# Exploring a minibinder for a DUF4911 protein

The target is a DUF4911 domain-containing protein from Desulfobulbaceae.

Target sequence: MKPNLNTLDQLFLRISEEKFHYLKSILEGYDNFGVLTSCPEKHGVVVLRFSPGLKKEILELLGSLSEVLKKH

Starting minibinder: QHRKYKQIEAMFKRLESLIAEVKKIGGEKSPELKAARGKYNLFYLNVMAFKGEPLSDASIAYLQETAEDAVAIMKELIEKAKARVAANQ

Predicted starting complex, target first:
């Protein structure tokens, strides 16, 4: 699916600042896997924006990290 | 607001039922169960992103969509577990 190039899928997660940096480091090891930012209006919430064509791969990666992300 | 919390509760119950099915088919140590639990944890963190604020209709629609994504993946894991068990017989 390739709607608008400015239209990205979003995933909102509540994780700690430590886990934000951890996840950001991992995502930076992949080419064009997405952009992770903190949500300025929601403390402790991060947003991962990614191409719809990568959704399955993103969800698989995040699932494999989920226990680490959930701790704390 | 209590109706929206019941909708979220129903999403979790649905995922829990699917996890139980993956476990029943694949076993406690199966890779499919580990993956299914990962998807559940991810949805949990997703829902927690909306904790502490009033839930909007848009937020519920978003969460329902992500729950359906998790459901689809768990159904695939059920079929994968069946295939793996059959191949091992």
């Amino acid at each position: 699916m390739k709607p608008n190039l400015n239209t990205l899928d979003q995933l909102f997660l509540r994780i700690s600042e430590e886990k934000f940096h951890y996840l950001k480091s991992i995502l930076e090891g992949y080419d064009n896997f997405g952009v992770l930012t903190s949500c300025p209006e929601k403390h402790g919430v991060v947003v991962l924006r990614f191409s719809p064509g990568l959704k399955k791969e993103i969800l698989e990666l995040l699932g494999s990290l989920s226990e680490v992300l959930k701790k704390h | 607001q209590h109706r929206k919390y019941k909708q979220i509760e129903a999403m979790f119950k649905r995922l829990e039922s699917l996890i139980a099915e993956v476990k029943k088919i694949g076993g406690e140590k199966s890779p499919e169960l580990k993956a299914a639990r990962g998807k559940y944890n991810l949805f949990y963190l997703n829902v927690m992103a909306f904790k502490g604020e009033p839930l909007s209709d848009a937020s519920i629609a978003y969460l329902q969509e992500t729950a359906e994504d998790a459901v689809a993946i768990m159904k695939e894991l059920i079929e994968k577990a069946k295939a793996r068990v059959a191949a091992n017989q």

All structures and binding effects here are computed rather than measured, and the predictions may be mistaken.

## Y44E/M48Q

What happens when Y44E/M48Q puts two polar side chains on the binder's second helix? The pair is predicted to strengthen binding. Binder Tyr44 rests against target Lys70, whereas the negatively charged Glu44 forms a salt bridge with it. Gln48, like the methionine before it, lies against target Arg14 and hydrogen-bonds to it through the binder's backbone. Nearby, binder Leu45 gains contact with target Ile15.

The charge pairing is a plausible contributor, but neither replacement is tested alone. This variant becomes the current lead.

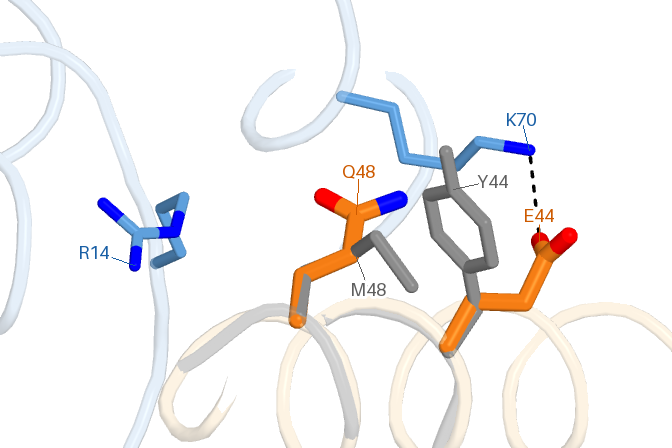
Y44E and M48Q beside target Lys70 and Arg14, with old side chains in gray, new ones in orange and target residues in blue. These views use one predicted model apiece and draw its polar contacts as dashes; the text follows the consensus of the predictions, so the two can differ.

## K51D

Does reversing a charge in the loop after the second helix matter? K51D leaves predicted binding about the same. The binder's backbone at this position trades a hydrogen bond with target Arg14 for one with target Lys42, and binder Leu45 loses touch with target Ile15. Because both loop residues bond through their backbone, the side chain's charge may count for little. The current lead keeps Lys51.

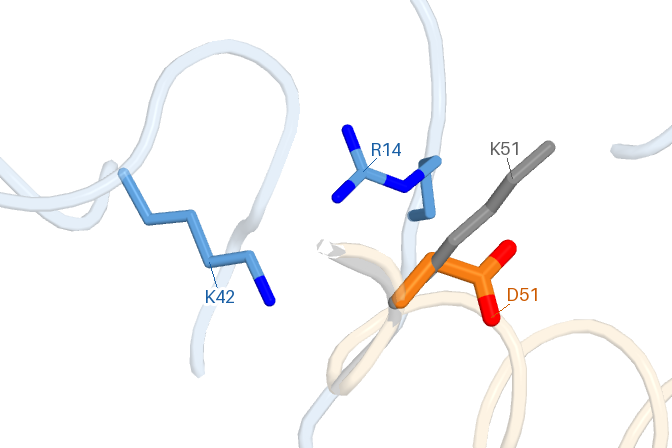
K51D with target Arg14 and Lys42.

## L42P/I73L

How does the binder take L42P/I73L, in its second and third helices? This variant is expected to be a far weaker binder. In the current lead, Leu42 sits against target Leu13 and Leu62, and Ile73 against target Leu59. The variant cannot be placed reliably on the target, so its contacts are unknown.

Proline lacks the backbone amide hydrogen that a helix relies on, making it the likelier culprit, though I73L could contribute. Both replacements are dropped.

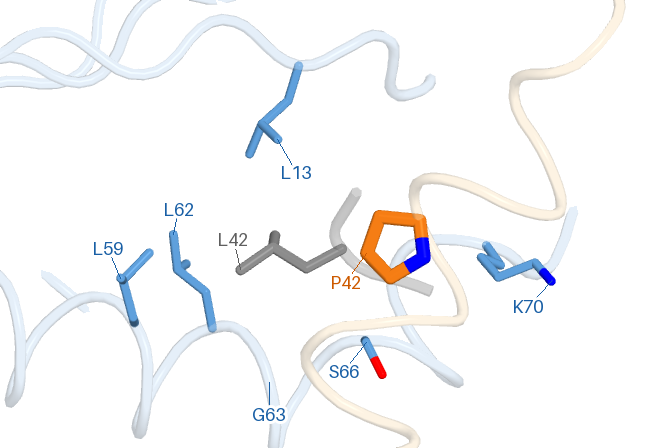
L42P laid onto the current lead's pose, near target Leu13, Leu59 and Leu62.

## L45W

Is there room for tryptophan at position 45 of the second helix? L45W is predicted to weaken binding. Binder Leu45 nestles among target Leu13, Ile15, Leu69 and Lys70, with a backbone hydrogen bond to target Arg14. Tryptophan keeps those partners and also reaches target Ser66.

Although new contacts appear elsewhere, binder Asn41 loses its hold on Ser66, and binder Lys39 stops leaning on target Leu59. The large ring may fit only by unsettling its neighbors. Leu45 stays.

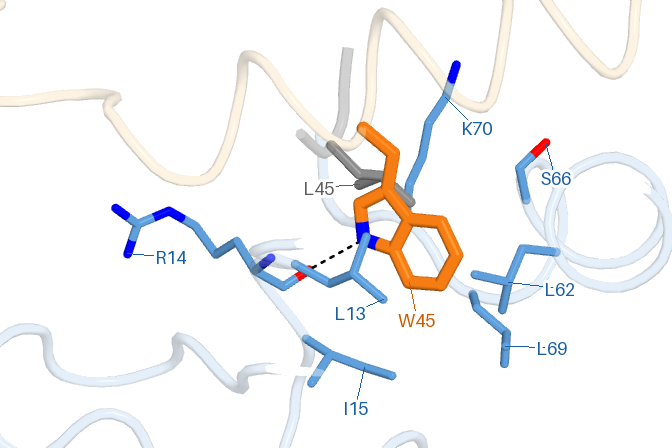
L45W among target Leu13, Arg14, Ile15, Ser66, Leu69 and Lys70.

## Y62R

What does Y62R do on the third helix? The result is expected to be a weaker binder. Binder Tyr62 lies against target Phe12, a strand residue, and hydrogen-bonds to its backbone. Arginine still touches Phe12 but loses the bond. Farther along, binder Ile73 parts from target Leu59, and binder Glu76 loses its salt bridge to target Lys56.

Tyrosine's combination of a flat ring and a hydroxyl seems well suited to this strand, and the current lead retains it.

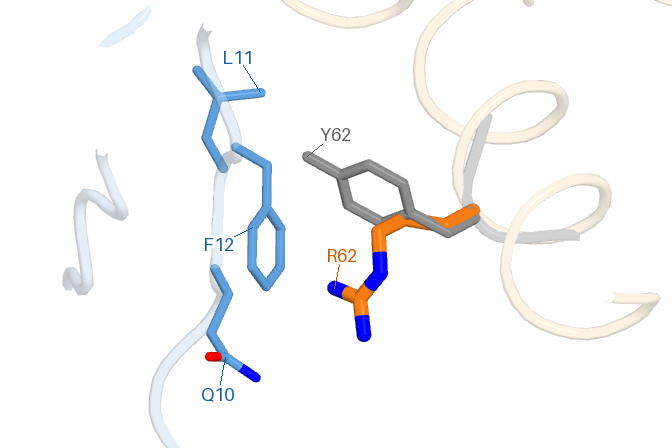
Y62R beside target Gln10, Leu11 and Phe12.

## L33A

Does trimming a second-helix leucine with L33A make a difference? Predicted binding hardly moves. Neither leucine nor alanine makes lasting contact with the target from here, which probably explains the tolerance. Binder Lys39 loses its hydrogen bond to the backbone of target Leu59, at no evident cost. The replacement is not carried forward.

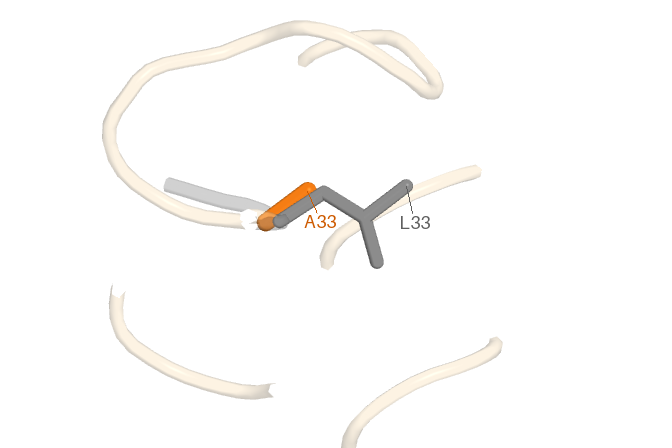
L33A, with no target residue close enough to be drawn.

## N41D/A49L/D69K/E76R

What follows from N41D/A49L/D69K/E76R, spread over the second and third helices? Together they are predicted to weaken binding greatly. In the current lead, Asn41 hydrogen-bonds to target Ser66 and Lys70, while Ala49 tucks against target Phe12, Leu13 and Val45. Binder Asp69 and Glu76 form salt bridges with target Lys55 and Lys56, respectively.

No dependable bound arrangement emerges for the variant. Positive charges facing those lysines could repel them, and leucine could overfill alanine's space, but these effects cannot be separated. The set is discarded.

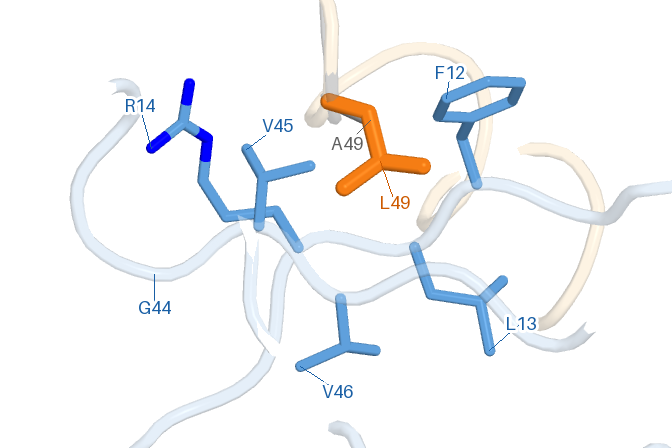
A49L superimposed on the current lead's pose, near target Phe12, Leu13, Arg14 and Val45.

## F50P/E53D/Y62E/L63I

How does F50P/E53D/Y62E/L63I fare, running from the second helix through the loop into the third? It is expected to make a much weaker binder. Binder Phe50 and Tyr62 both touch target Phe12 in the current lead. Pro50 instead meets target Lys42 and Val45, and Glu62 finds no steady partner. Binder Asp53 lacks glutamate's salt bridge to target Lys42, while position 63 stays out of steady contact.

Stripping the aromatic neighbors from Phe12 is one plausible cause, and proline may also disturb the helix end. None of these replacements is kept.

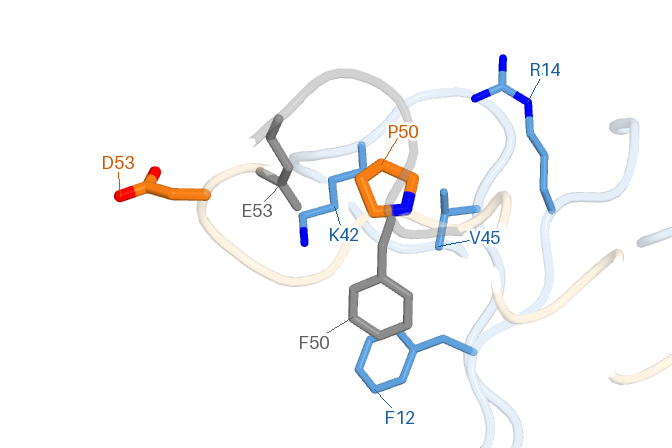
F50P and E53D with target Phe12, Arg14, Lys42 and Val45.

## E44N/D69Y

What if E44N/D69Y removes an acid from both the second and third helices? Binding is predicted to stay roughly level. Binder Asn44 gives up the salt bridge to target Lys70. Binder Tyr69 gives up the one to target Lys55, but settles against that lysine and target Leu59.

New nonpolar contact may offset the lost charge pairs, or those pairs may be worth little. The current lead is unchanged.

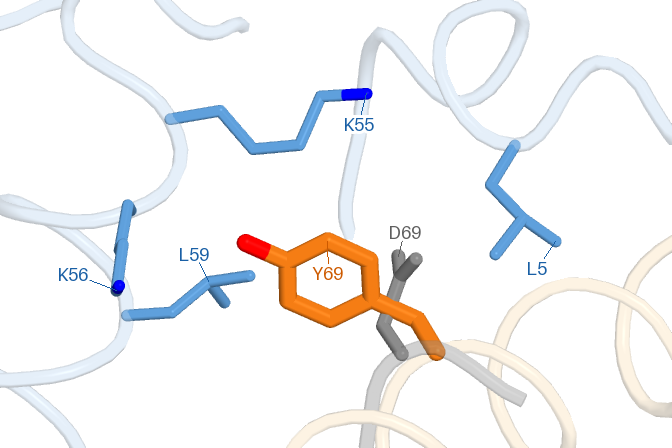
D69Y near target Leu5, Lys55, Lys56 and Leu59.

## E53D

What does the loop replacement E53D do alone? It has little effect on predicted binding. Aspartate is shorter than glutamate but still forms the salt bridge with target Lys42, and it also rests against that residue. This suggests that E53D by itself does not explain the outcome of F50P/E53D/Y62E/L63I. Glu53 remains in the current lead.

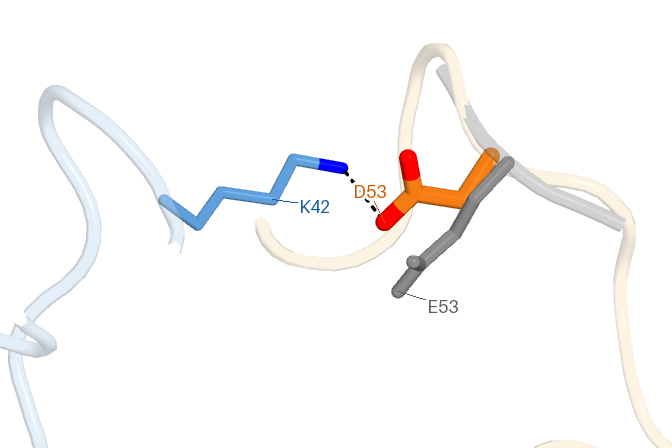
E53D next to target Lys42.

## G38L/Y62W

How do the second and third helices handle the added bulk of G38L/Y62W? The combination is predicted to weaken binding sharply. In the current lead, the backbone of Gly38 hydrogen-bonds to target Ser66, and Tyr62 engages both the ring and the backbone of target Phe12.

The variant's position on the target is too uncertain to read contacts from. Leucine might block the close approach that glycine allows, and tryptophan lacks tyrosine's hydroxyl. Either could be responsible, and neither is adopted.

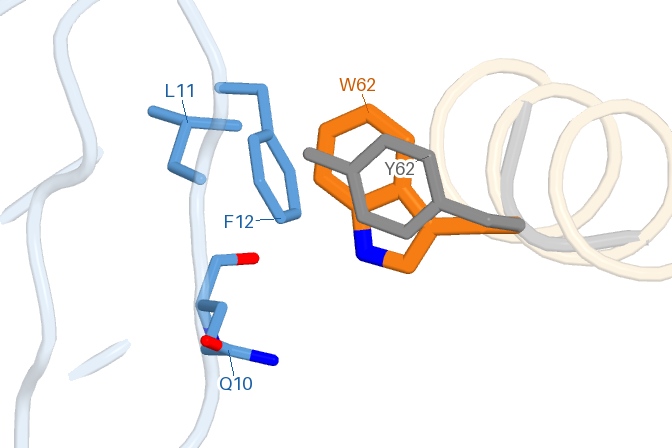
Y62W placed on the current lead's pose, beside target Gln10, Leu11 and Phe12.

## K39A/L42F/Y62K/I73L

Where does K39A/L42F/Y62K/I73L, on the same two helices, take the design? It yields what is expected to be a far weaker binder. Binder Ala39 loses lysine's contacts with target Leu59, while Phe42 adds target Leu11 and Leu59 to leucine's partners. Binder Leu73 touches target Glu60 in place of Leu59.

Binder Lys62 leaves target Phe12 and bonds with target Asp9 and Gln10, but sits near the like charge of target Lys55. Losing Tyr62 is again a reasonable suspect, though not isolated here. The current lead stands.

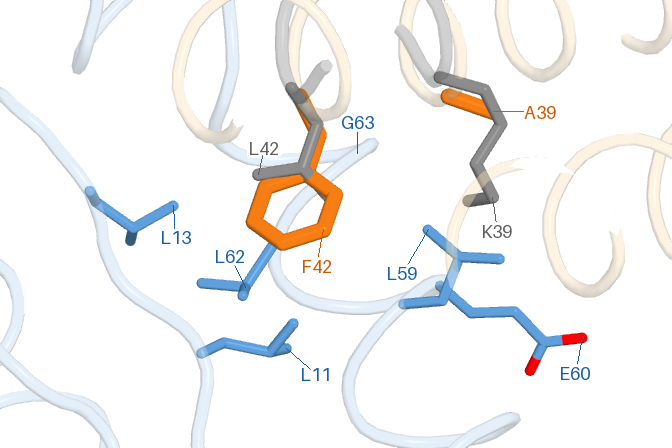
L42F and K39A with target Leu11, Leu13, Leu59, Leu62 and Gly63.

## K39N

What about K39N alone, on the second helix? This replacement is predicted to strengthen binding. Binder Lys39 lies along target Leu59 and hydrogen-bonds to its backbone, whereas the shorter, neutral asparagine only grazes target Gly63. Binder Asp69 picks up contact with Leu59, but binder Leu42 loses touch with target Leu13.

These contacts do not explain the gain. The variant takes over as the current lead.

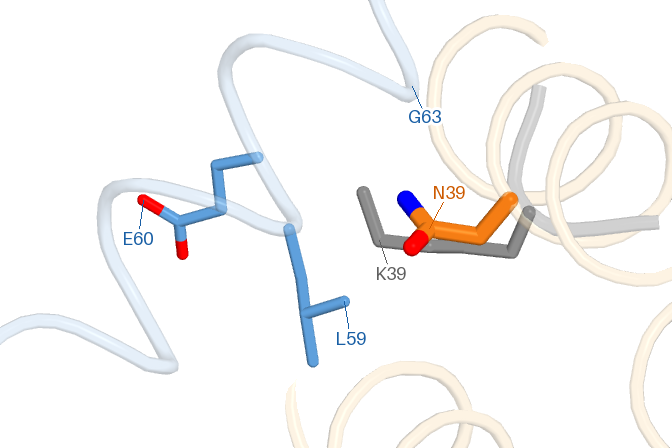
K39N near target Leu59, Glu60 and Gly63.

## Q48N/A49S/E65Q/A70L

What comes of Q48N/A49S/E65Q/A70L, split between the second and third helices? The variant is expected to be a stronger binder. Binder Asn48 preserves the contacts with target Arg14, Ser49 still fits against target Phe12, Leu13 and Val45, and Gln65, like glutamate, merely brushes target Lys55.

Binder Leu70 now reaches target Leu59, where alanine had no steady contact, and binder Leu42 regains target Leu13. Fuller hydrophobic packing may be the reason, but the credit belongs to the group. All four replacements enter the current lead.

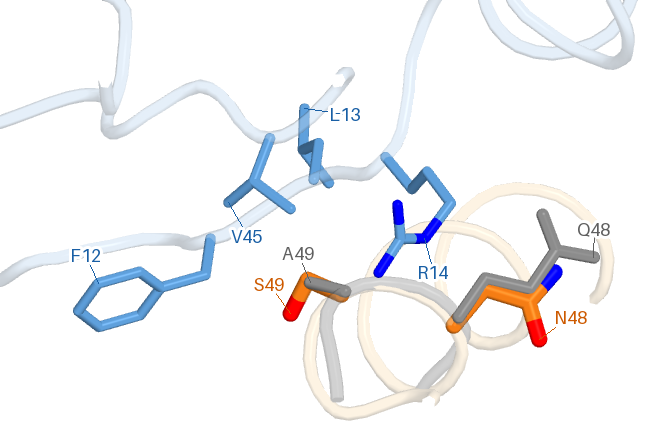
A49S and Q48N beside target Phe12, Leu13, Arg14 and Val45.

## L42E/Q65F

How does the design respond to L42E/Q65F, again on the second and third helices? Predicted binding weakens severely. Binder Leu42 is surrounded by target Leu13, Leu59, Leu62 and Gly63, while Gln65 only skims target Lys55. The variant has no trustworthy placement to compare with these.

Burying a charge among leucines is usually costly, so L42E is the more likely cause, although Q65F is not tested separately. Both are left behind.

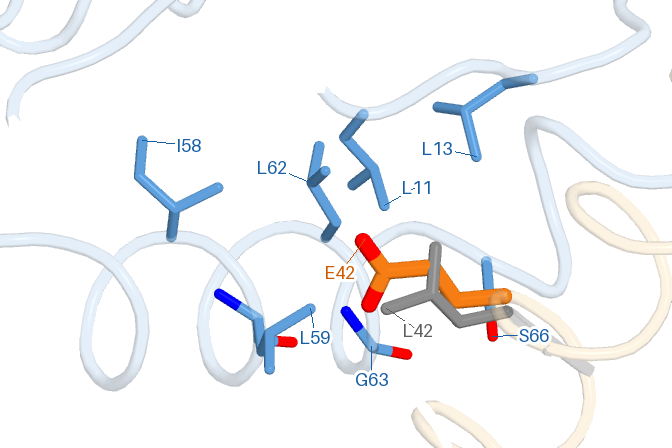
L42E overlaid on the current lead's pose, among target Leu11, Leu13, Leu59, Leu62 and Gly63.

## E76D

Does shortening a third-helix acid with E76D change anything? The variant is expected to bind about as well as the current lead. Aspartate keeps the salt bridge to target Lys56 and avoids glutamate's close approach to the negative charge of target Glu60. That relief brings no clear predicted benefit, so Glu76 stays.

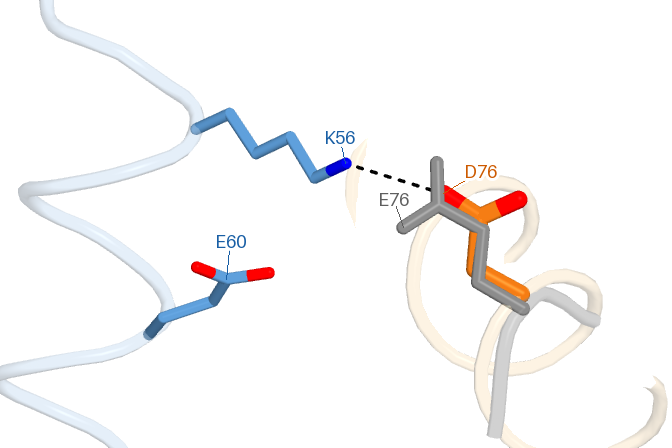
E76D with target Lys56 and Glu60.

## N48L

What happens when N48L makes this second-helix position hydrophobic? Predicted binding is essentially unchanged. Leucine, like asparagine, rests against target Arg14 and hydrogen-bonds to it through the backbone, though binder Leu45 loses contact with target Ile15. Methionine and glutamine engage Arg14 the same way, suggesting that backbone placement matters more here than side-chain identity. Asn48 is retained.

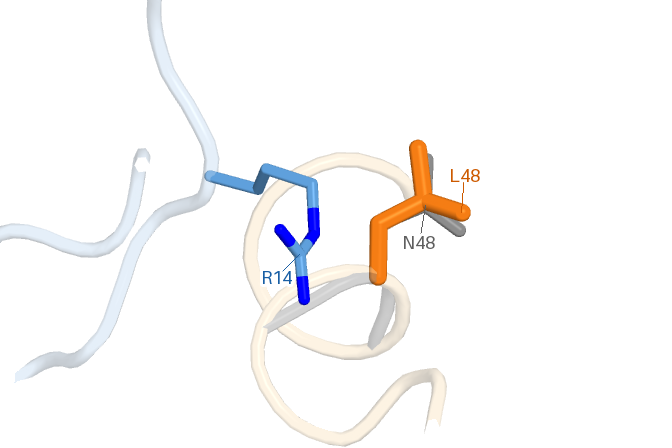
N48L beside target Arg14.

## The final design: K39N/Y44E/M48N/A49S/E65Q/A70L

The best design overall comes from Y44E/M48Q, followed by K39N and then Q48N/A49S/E65Q/A70L. It is expected to be a far stronger binder than the starting design, and its interface is modelled with confidence.

Final sequence: QHRKYKQIEAMFKRLESLIAEVKKIGGEKSPELKAARGNYNLFELNVNSFKGEPLSDASIAYLQQTAEDLVAIMKELIEKAKARVAANQ

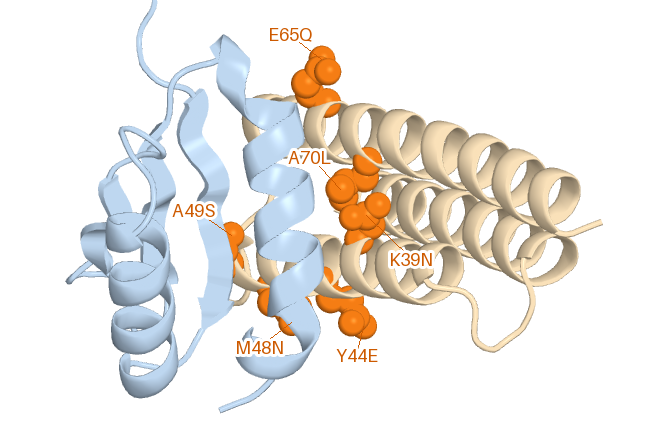
The final complex, with the target in pale blue, the binder in pale orange and side chains that differ from the start as orange spheres.

## What this target wants from a binder

The predictions favor a hydrophobic center built from medium-sized side chains. Binder Leu42 meets target Leu13, Leu59 and Leu62, and binder Leu45 meets target Leu13, Ile15 and Leu69. Binder Leu70 and Ile73 extend the cover over target Leu59, though neither position is tested alone.

Along the target's strand, they favor tyrosine at binder position 62, where it both touches and hydrogen-bonds to target Phe12. Every variant that replaces it is predicted to bind more weakly. Binder Asn46 also bonds to the backbone of Phe12, and the binder's backbone at 45, 48 and 51 engages target Arg14. The favored designs keep small residues at binder positions 38 and 49, and asparagine is preferred to lysine at 39 for reasons the contacts leave unclear.

Around this center, binder acids at 44, 53, 69 and 76 pair with target Lys70, Lys42, Lys55 and Lys56, respectively. These positions appear more forgiving: aspartate serves at 53 or 76, and E44N/D69Y is tolerated.

The predictions argue directly against tryptophan at binder position 45 and arginine at 62. Combined replacements also suggest, less certainly, avoiding proline or a charge at 42, proline at 50, bulk at 38 or 49, and positive charges facing target Lys55 and Lys56.